User: What surface of the target does this antibody Fv cover? The target is a helix-turn-helix transcriptional regulator from Pseudomonadota.

Target: MAKSYQIDDCPVARTLDLIGERWTLLLLRDLLLHGPRRFQDFQASLPGVAPNTLSARLKTMEDNGLVRREMYSERPPRLEYVLTDKGKSLGPVVKAMREWGSKHR

Starting design: VH: EVQLVESGGGLIQPGGSLRLSCVVSGFTVSSYDMSWIRQAPGKGLEWVSVIYISGNIYYADSVKGRFTISRDSSQNTLYLQMNSLRAEDTAVYYCARYYSYFGAWGQGTLVTVSS VL: DIQMTQSPSPLSASVGDRVTITCQASQDVALGLNWYQQKPGKAPKLLIHDIDLLAAGVPSRFSGSGSGTDFTFTISSLQPEDIATYYCQQGFNLPITFGGGTKVEIK

This is the structural model for those sequences.
């Protein structure tokens, strides 16, 4: 089962189903700060993440409509991850996390 | 202590070449995204180039094909090779550490391109 | 390219005044909006990053706010040492772009 919180209609639980896996919020943060990112840019930003974990997280974000891949070079073909409008709409969520984290350090 | 020190600026004729250096200390040049920003006398700030940790490189359209950014981790130095210089390249050139924002800047080196 | 438009420019104010500078991006820049101070003959200095986070050592009279395309930088009580030019900058998309700057002067 992809979504597993077994909670009555709970908007927080629905949000966690999309972004609650380890690393996902940090990938979202990178995209919200830097715009388009390539796989190796995420690896450089998150040196603790295994490549197959990173690949799985990005695929889940794409499947949930938070990111898409776009070609930025045709010869040779090169792809980058870009936030969708849905992905960008999570900006206030990430901003609130940063504000809270700044205050409680 | 984080420090960035540019050098290599000077007076050059149009069509000439210069190489700017930015020696960094307090961090490793390859562990952060690094950028060059310039400011023509009396004008605003203009981004020139960035080299990401990943090694990906980007240039402003105004310098693409003429300027080359590079880094050398063994000397802890960022470089900007500037070829085919034009009068409009006259500016103070800053190196900066980048992470969506420019958190640490050098003091700049003046490049003047004039006949 | 994302164009960054600052206003007003220039700005004159008295010591103790609340100073407000606006920055408008031609496209949504998400969290990638930053503010710098530059005094004559000096390098720019980061004041605020990620819209509203103060950089280390920056006095609390400086603040930022906004979202999407519309951003505001505020000095709550202008001090004589705040005479400078202020720039907004987006780092969300390439090319990286700056606003045209706002020179703040004391009356």
């Amino acid at each position: 089962m992809a979504k597993s919180y077994q909670i009555d209609d709970c908007p927080v639980a629905r949000t966690l189903d999309l972004i609650g896996e380890r690393w996902t919020l940090l990938l979202l943060r990178d995209l919200l700060l830097h715009g388009p990112r390539r796989f190796q840019d995420f690896q450089a930003s998150l040196p603790g993440v295994a490549p197959n974990t990173l690949s799985a997280r990005l695929k889940t974000m794409e499947d949930n409509g938070l990111v898409r891949r776009e070609m930025y070079s045709e010869r040779p073909p090169r792809l980058e991850y870009v936030l969708t409008d849905k992905g960008k709409s999570l900006g206030p969520v990430v901003k609130a996390m940063r504000e809270w984290g700044s205050k409680h350090r | 202590e984080v420090q960035l020190v540019e050098s290599g600026g000077g007076l050059i004729q149009p069509g000439g070449s210069l190489r700017l250096s930015c020696v960094v200390s307090g961090f490793t040049v390859s562990s952060y995204d690094m950028s060059w920003i310039r400011q023509a006398p009396g004008k605003g700030l203009e981004w020139v180039s960035v080299i990401y940790i990943s090694g990906n490189i980007y240039y402003a359209d105004s310098v693409k094909g003429r300027f080359t950014i590079s880094r050398d981790s063994s000397q802890n130095t960022l470089y900007l090779q500037m070829n085919s210089l034009r009068a409009e390249d006259t500016a103070v050139y800053y190196c900066a550490r980048y992470y969506s924002y420019f958190g640490a800047w050098g003091q700049g080196t003046l490049v003047t391109v004039s006949s | 390219d994302i164009q960054m438009t600052q206003s007003p420019s220039p700005l004159s104010a008295s010591v103790g005044d609340r100073v407000t500078i606006t920055c408008q991006a031609s496209q949504d820049v998400a969290l990638g909006l930053n503010w710098y101070q530059q005094k004559p003959g000096k390098a720019p200095k980061l004041l605020i990053h990620d819209i509203d986070l103060l950089a280390a050592g920056v006095p609390s009279r400086f603040s930022g706010s906004g979202s999407g395309t519309d951003f505001t930088f505020t000095i709550s009580s202008l001090q004589p040492e705040d005479i400078a030019t202020y720039y907004c900058q987006q780092g969300f998309n390439l090319p990286i772009t700056f606003g045209g700057g706002t020179k703040v002067e004391i009356k």

Model: It covers a helix bearing Leu32, Leu33 and His34, the following loop with Arg37 and Arg38, and helical stretches around Asp41 and from Lys88 to Glu99. Target residues have no prefix, H: and L: mark the binder's heavy and light chains, and numbering is sequential along each chain. Every structure and effect here comes from a prediction model, and none is measured.

User: Does the variant with valine in place of L:Asp50 hold the target more tightly?

Model: Seemingly yes, in the prediction, and it becomes the current lead. Aspartate forms a salt bridge with Arg98, whereas valine rests against Leu33. A nonpolar contact may be worth more here than the charge pair.

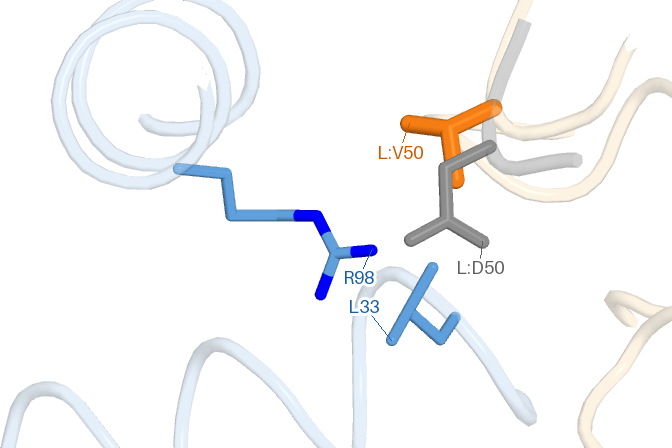
Valine in place of L:Asp50 near Leu33 and Arg98, with the old side chain gray, the new one orange and target residues blue. Throughout, dashed lines are the polar contacts of just the one model drawn; a bond that most other predictions lack is treated as absent in the text.

User: Tighter or looser with glutamate in place of H:Tyr52, phenylalanine in place of H:Ser100 and glutamate in place of L:Leu53?

Model: Predicted tighter, so all three carry forward. H:Glu52 turns simple contact with Arg37 into a salt bridge, though it sits near the like-charged Asp41. H:Phe100 gives up serine's hydrogen bond to the Leu33 backbone and lies against Arg29, Leu33 and His34. L:Glu53 pairs with Lys95 and Arg98, where leucine only grazes Arg98 and Glu99. Each looks sensible, but this variant cannot divide the credit.

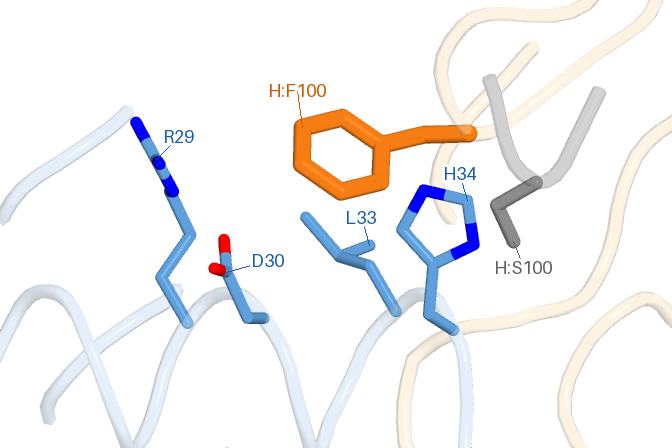
Phenylalanine in place of H:Ser100, with Arg29, Asp30, Leu33 and His34.

User: Would ordering arginine in place of H:Tyr98 give me a better binder?

Model: Yes, a better predicted binder, and the mutation stays. Both side chains lean on His34, so the contacts don't explain the gain.

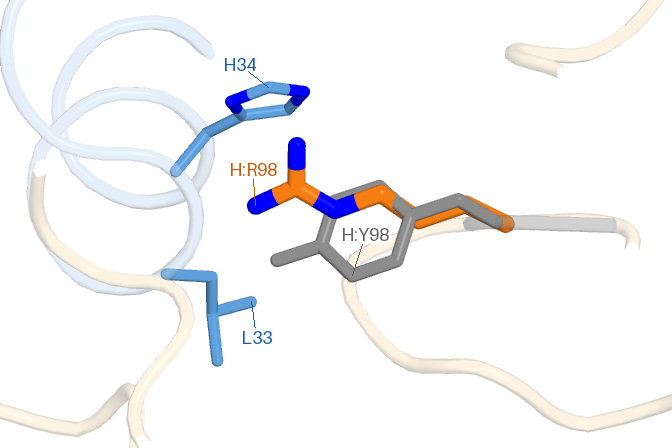
Arginine in place of H:Tyr98, with Leu33 and His34.

User: Does aspartate in place of H:Phe100 strengthen the hold?

Model: Seemingly not; the modelled grip loosens, so phenylalanine stays. Aspartate still touches Leu33 and hydrogen-bonds to His34, but no longer reaches Arg29 or Asp30. A polar bond apparently cannot replace the ring's broad coverage.

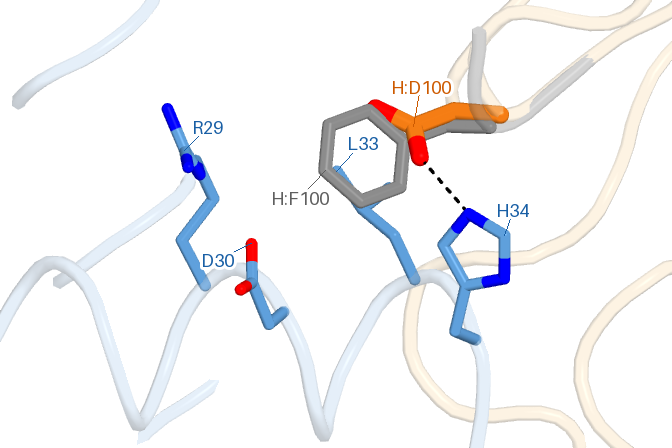
Aspartate in place of H:Phe100, with Arg29, Asp30, Leu33 and His34.

User: Tighter or looser with serine in place of H:Asn56?

Model: Neither, really, by the prediction, and the current lead stands. Serine makes the same hydrogen bonds to Arg38 and Asp41, so either small polar residue seems to serve.

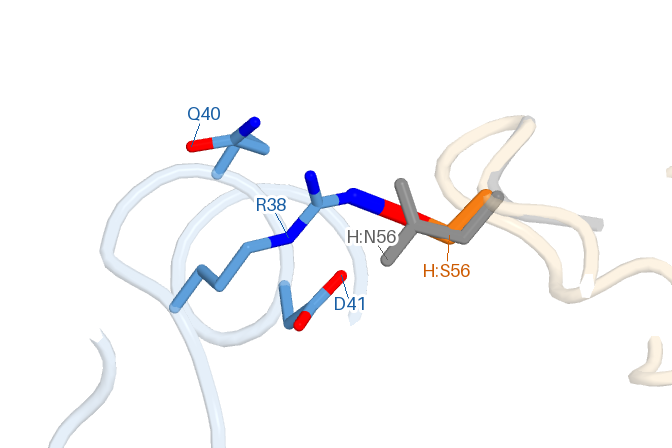
Serine in place of H:Asn56, with Arg38, Gln40 and Asp41.

User: Would tyrosine in place of L:Phe92 make a better binder?

Model: No, a computed equivalent, so it isn't adopted. Both rings lie against Leu32, Gly35 and Lys88, with the same backbone hydrogen bond to Gly35. The added hydroxyl finds no new partner.

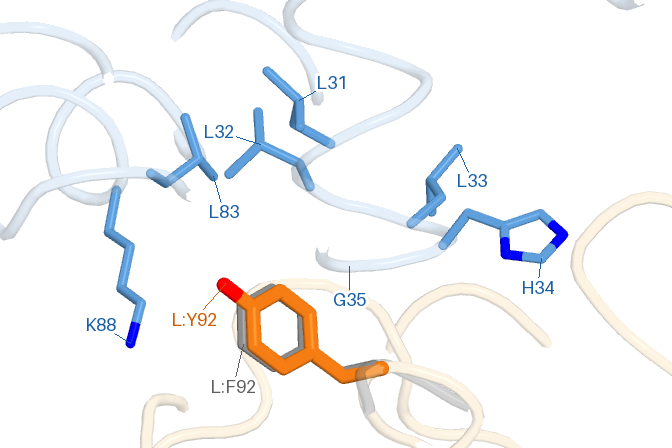
Tyrosine in place of L:Phe92, with target residues including Leu32, Gly35 and Lys88.

User: Is the hold firmer with serine in place of L:Asp52?

Model: Seemingly not; the predicted grip stays similar, and aspartate remains. The salt bridge with Lys95 becomes a hydrogen bond, while the like-charge encounter with Glu99 disappears. Loss and relief may cancel.

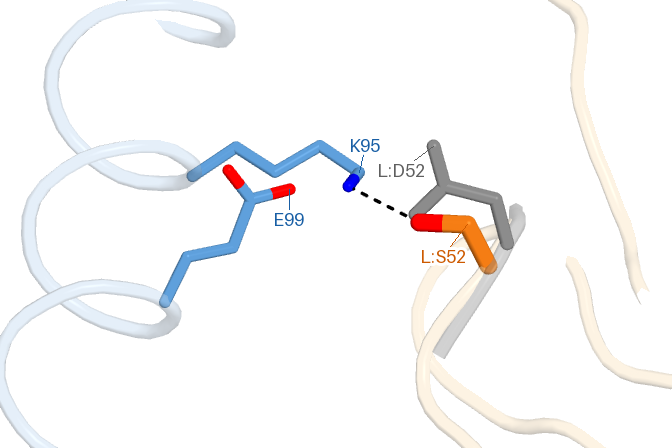
Serine in place of L:Asp52, with Lys95 and Glu99.

User: Tighter or looser with phenylalanine in place of L:Leu33?

Model: Tighter in the model, making this the current lead. Neither residue touches the target steadily, and L:Val50 loses its contact with the target's Leu33. The contacts offer no explanation, though an indirect effect on the binder's loop is possible.

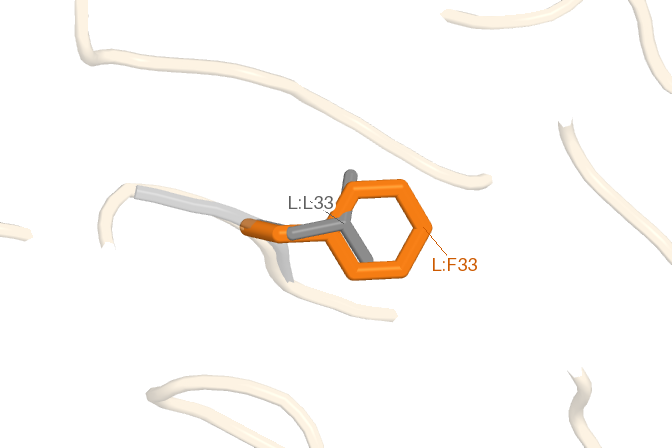
Phenylalanine in place of L:Leu33, with no target residue close enough to draw.

User: On this lead, would tyrosine in place of L:Phe92 be a better order?

Model: No, it is again predicted to be equivalent, and phenylalanine stays. Tyrosine keeps the contacts with Leu32, Gly35 and Lys88. It also shows the backbone bond to Gly35 that the current lead now lacks, without evident benefit.

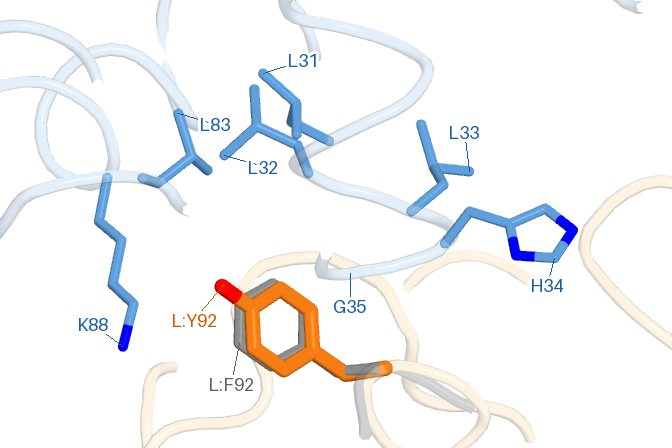
Tyrosine in place of L:Phe92 on the updated lead, near Leu32, Gly35 and Lys88.

User: Does it hold more tightly with tyrosine in place of H:Phe100, lysine in place of L:Leu31 and tyrosine in place of L:Glu53?

Model: Seemingly not; the predicted grip is far looser, and none is kept. The model cannot place this variant reliably, so its contacts are unknown. In the current lead, L:Leu31 nestles among Leu32, Leu33, Gly91, Val94 and Lys95, a largely nonpolar pocket that probably suits lysine poorly. But the variant also removes the L:Glu53 salt bridges and alters the ring over His34, so no single mutation can be blamed.

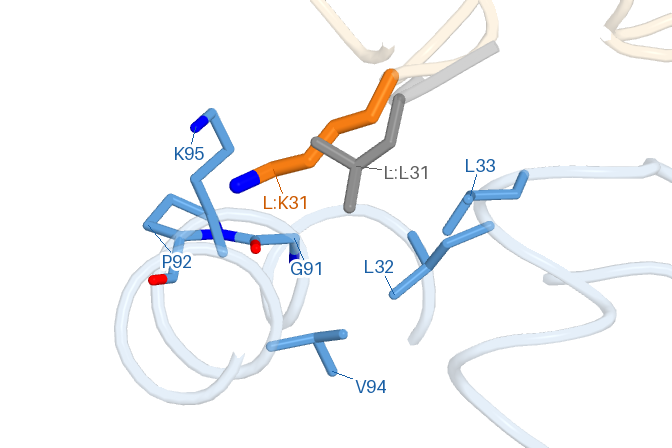
Lysine in place of L:Leu31, laid onto the earlier design's pose, near Leu32, Leu33, Val94 and Lys95.

User: Tighter or looser with glycine in place of H:Phe100?

Model: Predicted looser, so the current lead stands. Of the ring's footprint on Arg29, Asp30, Leu33 and His34, only a faint touch on His34 survives. H:Asp33 also loses its hydrogen bond to His34, and L:Leu31 its contact with Leu33. New contacts with Gln40 and Lys88 elsewhere apparently don't compensate. As with aspartate, lost bulk is the likely cost.

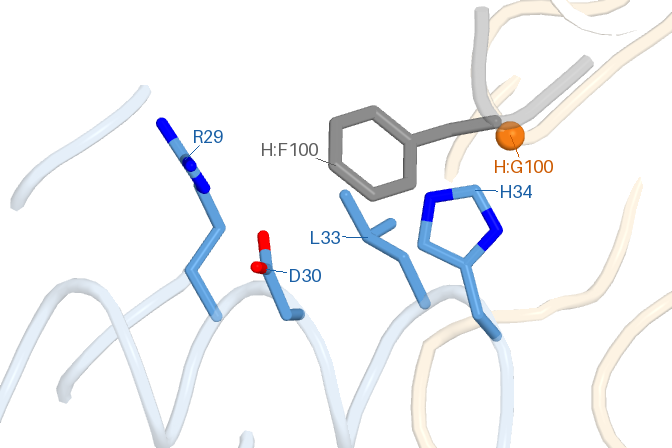
Glycine in place of H:Phe100, with Arg29, Asp30, Leu33 and His34.

User: Would glutamate in place of L:Ile51 give me a better binder?

Model: No, an equivalent one in the prediction, so isoleucine stays. Glutamate makes fuller contact with Lys95 but forms no salt bridge. That lysine already pairs with L:Asp52 and L:Glu53, so another acid may have little to add.

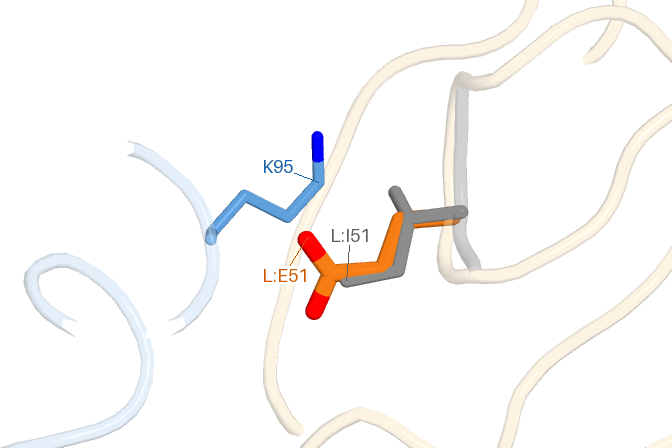
Glutamate in place of L:Ile51, with Lys95.

User: Does lysine in place of H:Tyr58 tighten the hold?

Model: Seemingly not; the computed grip stays similar, and it isn't carried forward. Tyrosine's hydrogen bond to Arg38 goes, as do those from H:Asn56 to Arg38 and Asp41, while lysine just brushes Tyr72. These bonds appear to contribute little.

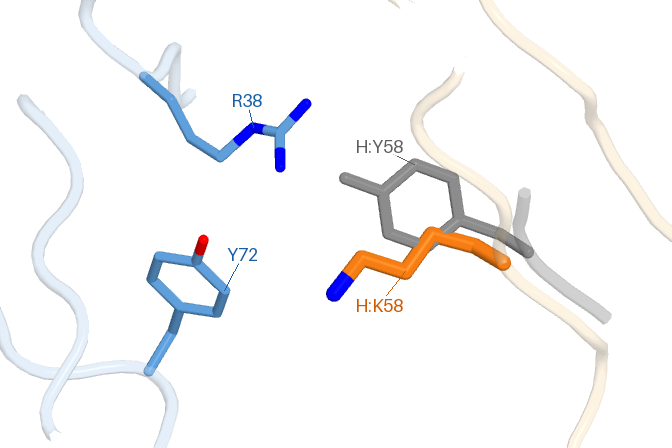
Lysine in place of H:Tyr58, with Arg38 and Tyr72.

User: Tighter or looser with histidine in place of L:Ala30?

Model: Looser, the model predicts, so alanine stays. Alanine sits against Leu32, whereas histidine meets Lys88. L:Phe92 then loses Lys88, and L:Leu31 loses Gly91. The larger side chain seems to disturb its neighbors' fit.

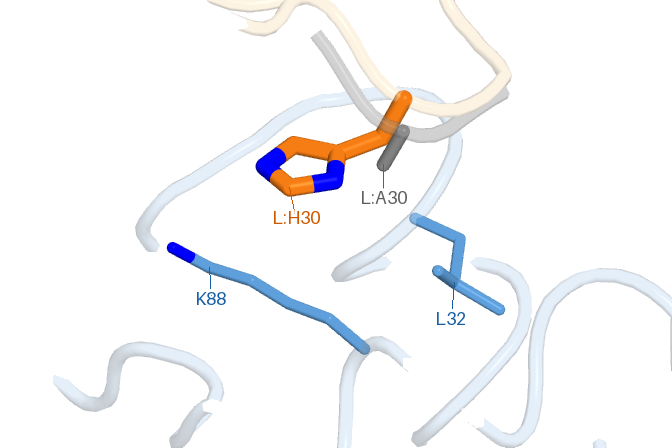
Histidine in place of L:Ala30, with Leu32 and Lys88.

User: Should I expect a better binder from isoleucine in place of L:Leu31, alanine in place of L:Val50 and phenylalanine in place of L:Asn93?

Model: No, a far worse predicted binder, and all three are dropped. Isoleucine stays in the pocket but loses Val94 and the backbone hydrogen bond with Leu32. Alanine trades valine's contacts with Lys95 and Arg98 for a backbone bond to Lys95. L:Phe93 finds no steady partner, where asparagine skims Pro36. Elsewhere, L:His49 gains a hydrogen bond to Arg98, and L:Glu53 comes near the like-charged Glu99. Poorer pocket fit is plausible, but the causes aren't separated.

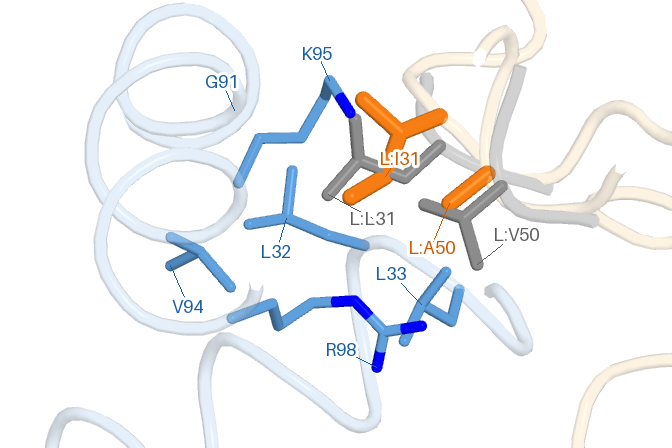
Isoleucine in place of L:Leu31 and alanine in place of L:Val50, near Leu32, Val94, Lys95 and Arg98.

User: Does it hold more tightly with lysine in place of H:Glu52?

Model: Seemingly not; the modelled grip loosens, so glutamate stays. The charge relationships swap: lysine pairs with Asp41 but sits near the positive Arg37. H:Asp33 also loses its bond to His34, although H:Arg98 gains one. Arg37 appears to be the more valuable partner.

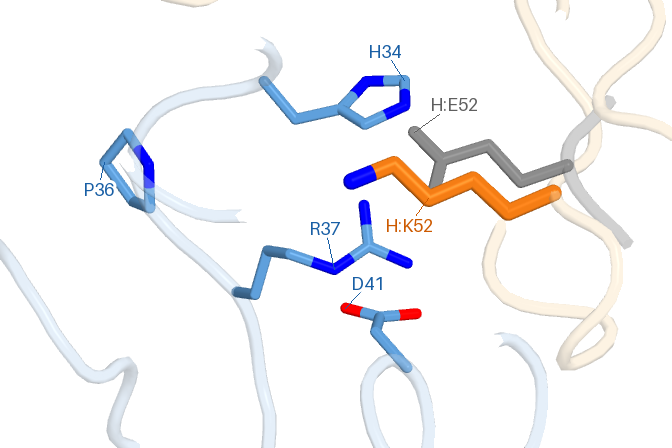
Lysine in place of H:Glu52, with His34, Pro36, Arg37 and Asp41.

User: Tighter or looser with aspartate in place of L:Leu31, glutamine in place of L:Val50 and phenylalanine in place of L:Asn93?

Model: Far looser by the prediction, and the current lead stands. No dependable binding position emerges, so there are no new contacts to read. Burying a charge in leucine's pocket is probably costly, but replacing the valine beside Lys95 and Arg98, or the asparagine near Pro36, could also matter.

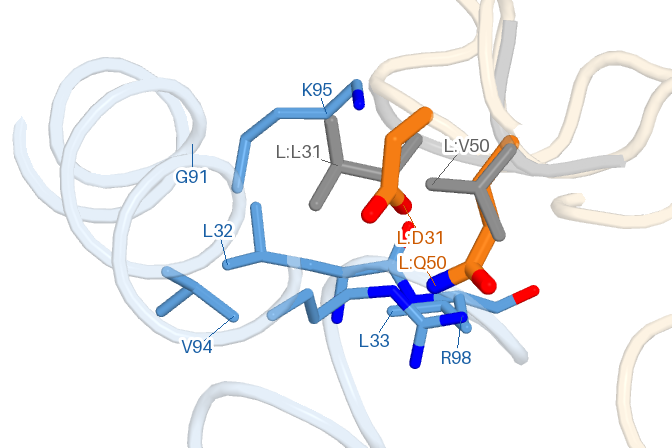
Aspartate in place of L:Leu31 and glutamine in place of L:Val50, laid onto the earlier design's pose, near Leu32, Val94, Lys95 and Arg98.

User: Would asparagine in place of L:Leu31, on its own, give me a better binder?

Model: No, a far worse predicted binder, which the model cannot dock with confidence. Leucine stays. This time the mutation is isolated, and since asparagine is roughly leucine's size but polar, the pocket around Leu32, Leu33 and Val94 probably needs a hydrophobic occupant.

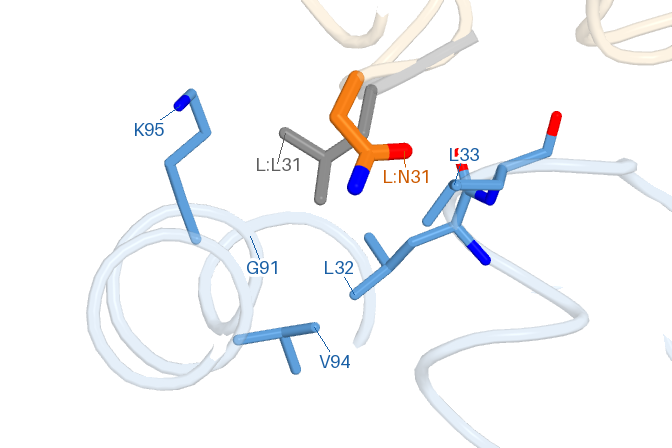
Asparagine in place of L:Leu31, laid onto the earlier design's pose, near Leu32, Leu33, Gly91, Val94 and Lys95.

User: Which design is best overall?

Model: The current lead, carrying H:Glu52, H:Arg98, H:Phe100, L:Phe33, L:Val50 and L:Glu53. It is predicted to bind far better than the start, with a confidently modelled interface.

Final design: VH: EVQLVESGGGLIQPGGSLRLSCVVSGFTVSSYDMSWIRQAPGKGLEWVSVIEISGNIYYADSVKGRFTISRDSSQNTLYLQMNSLRAEDTAVYYCARRYFYFGAWGQGTLVTVSS VL: DIQMTQSPSPLSASVGDRVTITCQASQDVALGFNWYQQKPGKAPKLLIHVIDELAAGVPSRFSGSGSGTDFTFTISSLQPEDIATYYCQQGFNLPITFGGGTKVEIK

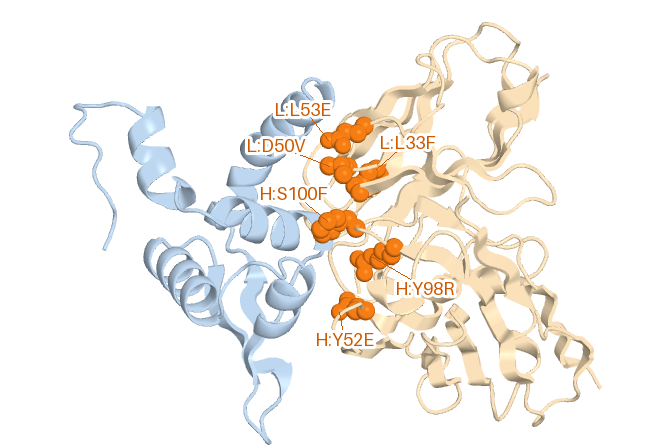
The whole final complex, with the target pale blue, the binder pale orange and side chains that differ from the start as orange spheres.

User: What does this target want from a binder?

Model: The predictions favor nonpolar anchors flanked by acids. Leucine at L:31 fills the pocket between Leu32 and Val94 while its backbone bonds to Leu32, and phenylalanine at H:100 covers the patch from Arg29 to His34. Around them, the model prefers small alanine at L:30 and valine over aspartate at L:50, and accepts either phenylalanine or tyrosine at L:92.

Glutamate at H:52 suits Arg37. Glutamate at L:53 complements Lys95 and Arg98, though it is never tested alone. Arginine at H:98 and phenylalanine at L:33 are favored for reasons the contacts don't reveal, while H:56, H:58, L:51 and L:52 tolerate the mutations tried.

The predictions argue against small or acidic residues at H:100, bulk at L:30 and a positive charge at H:52. Above all, they argue against a polar residue at L:31, and every variant that replaces this leucine, even one using isoleucine, fares far worse.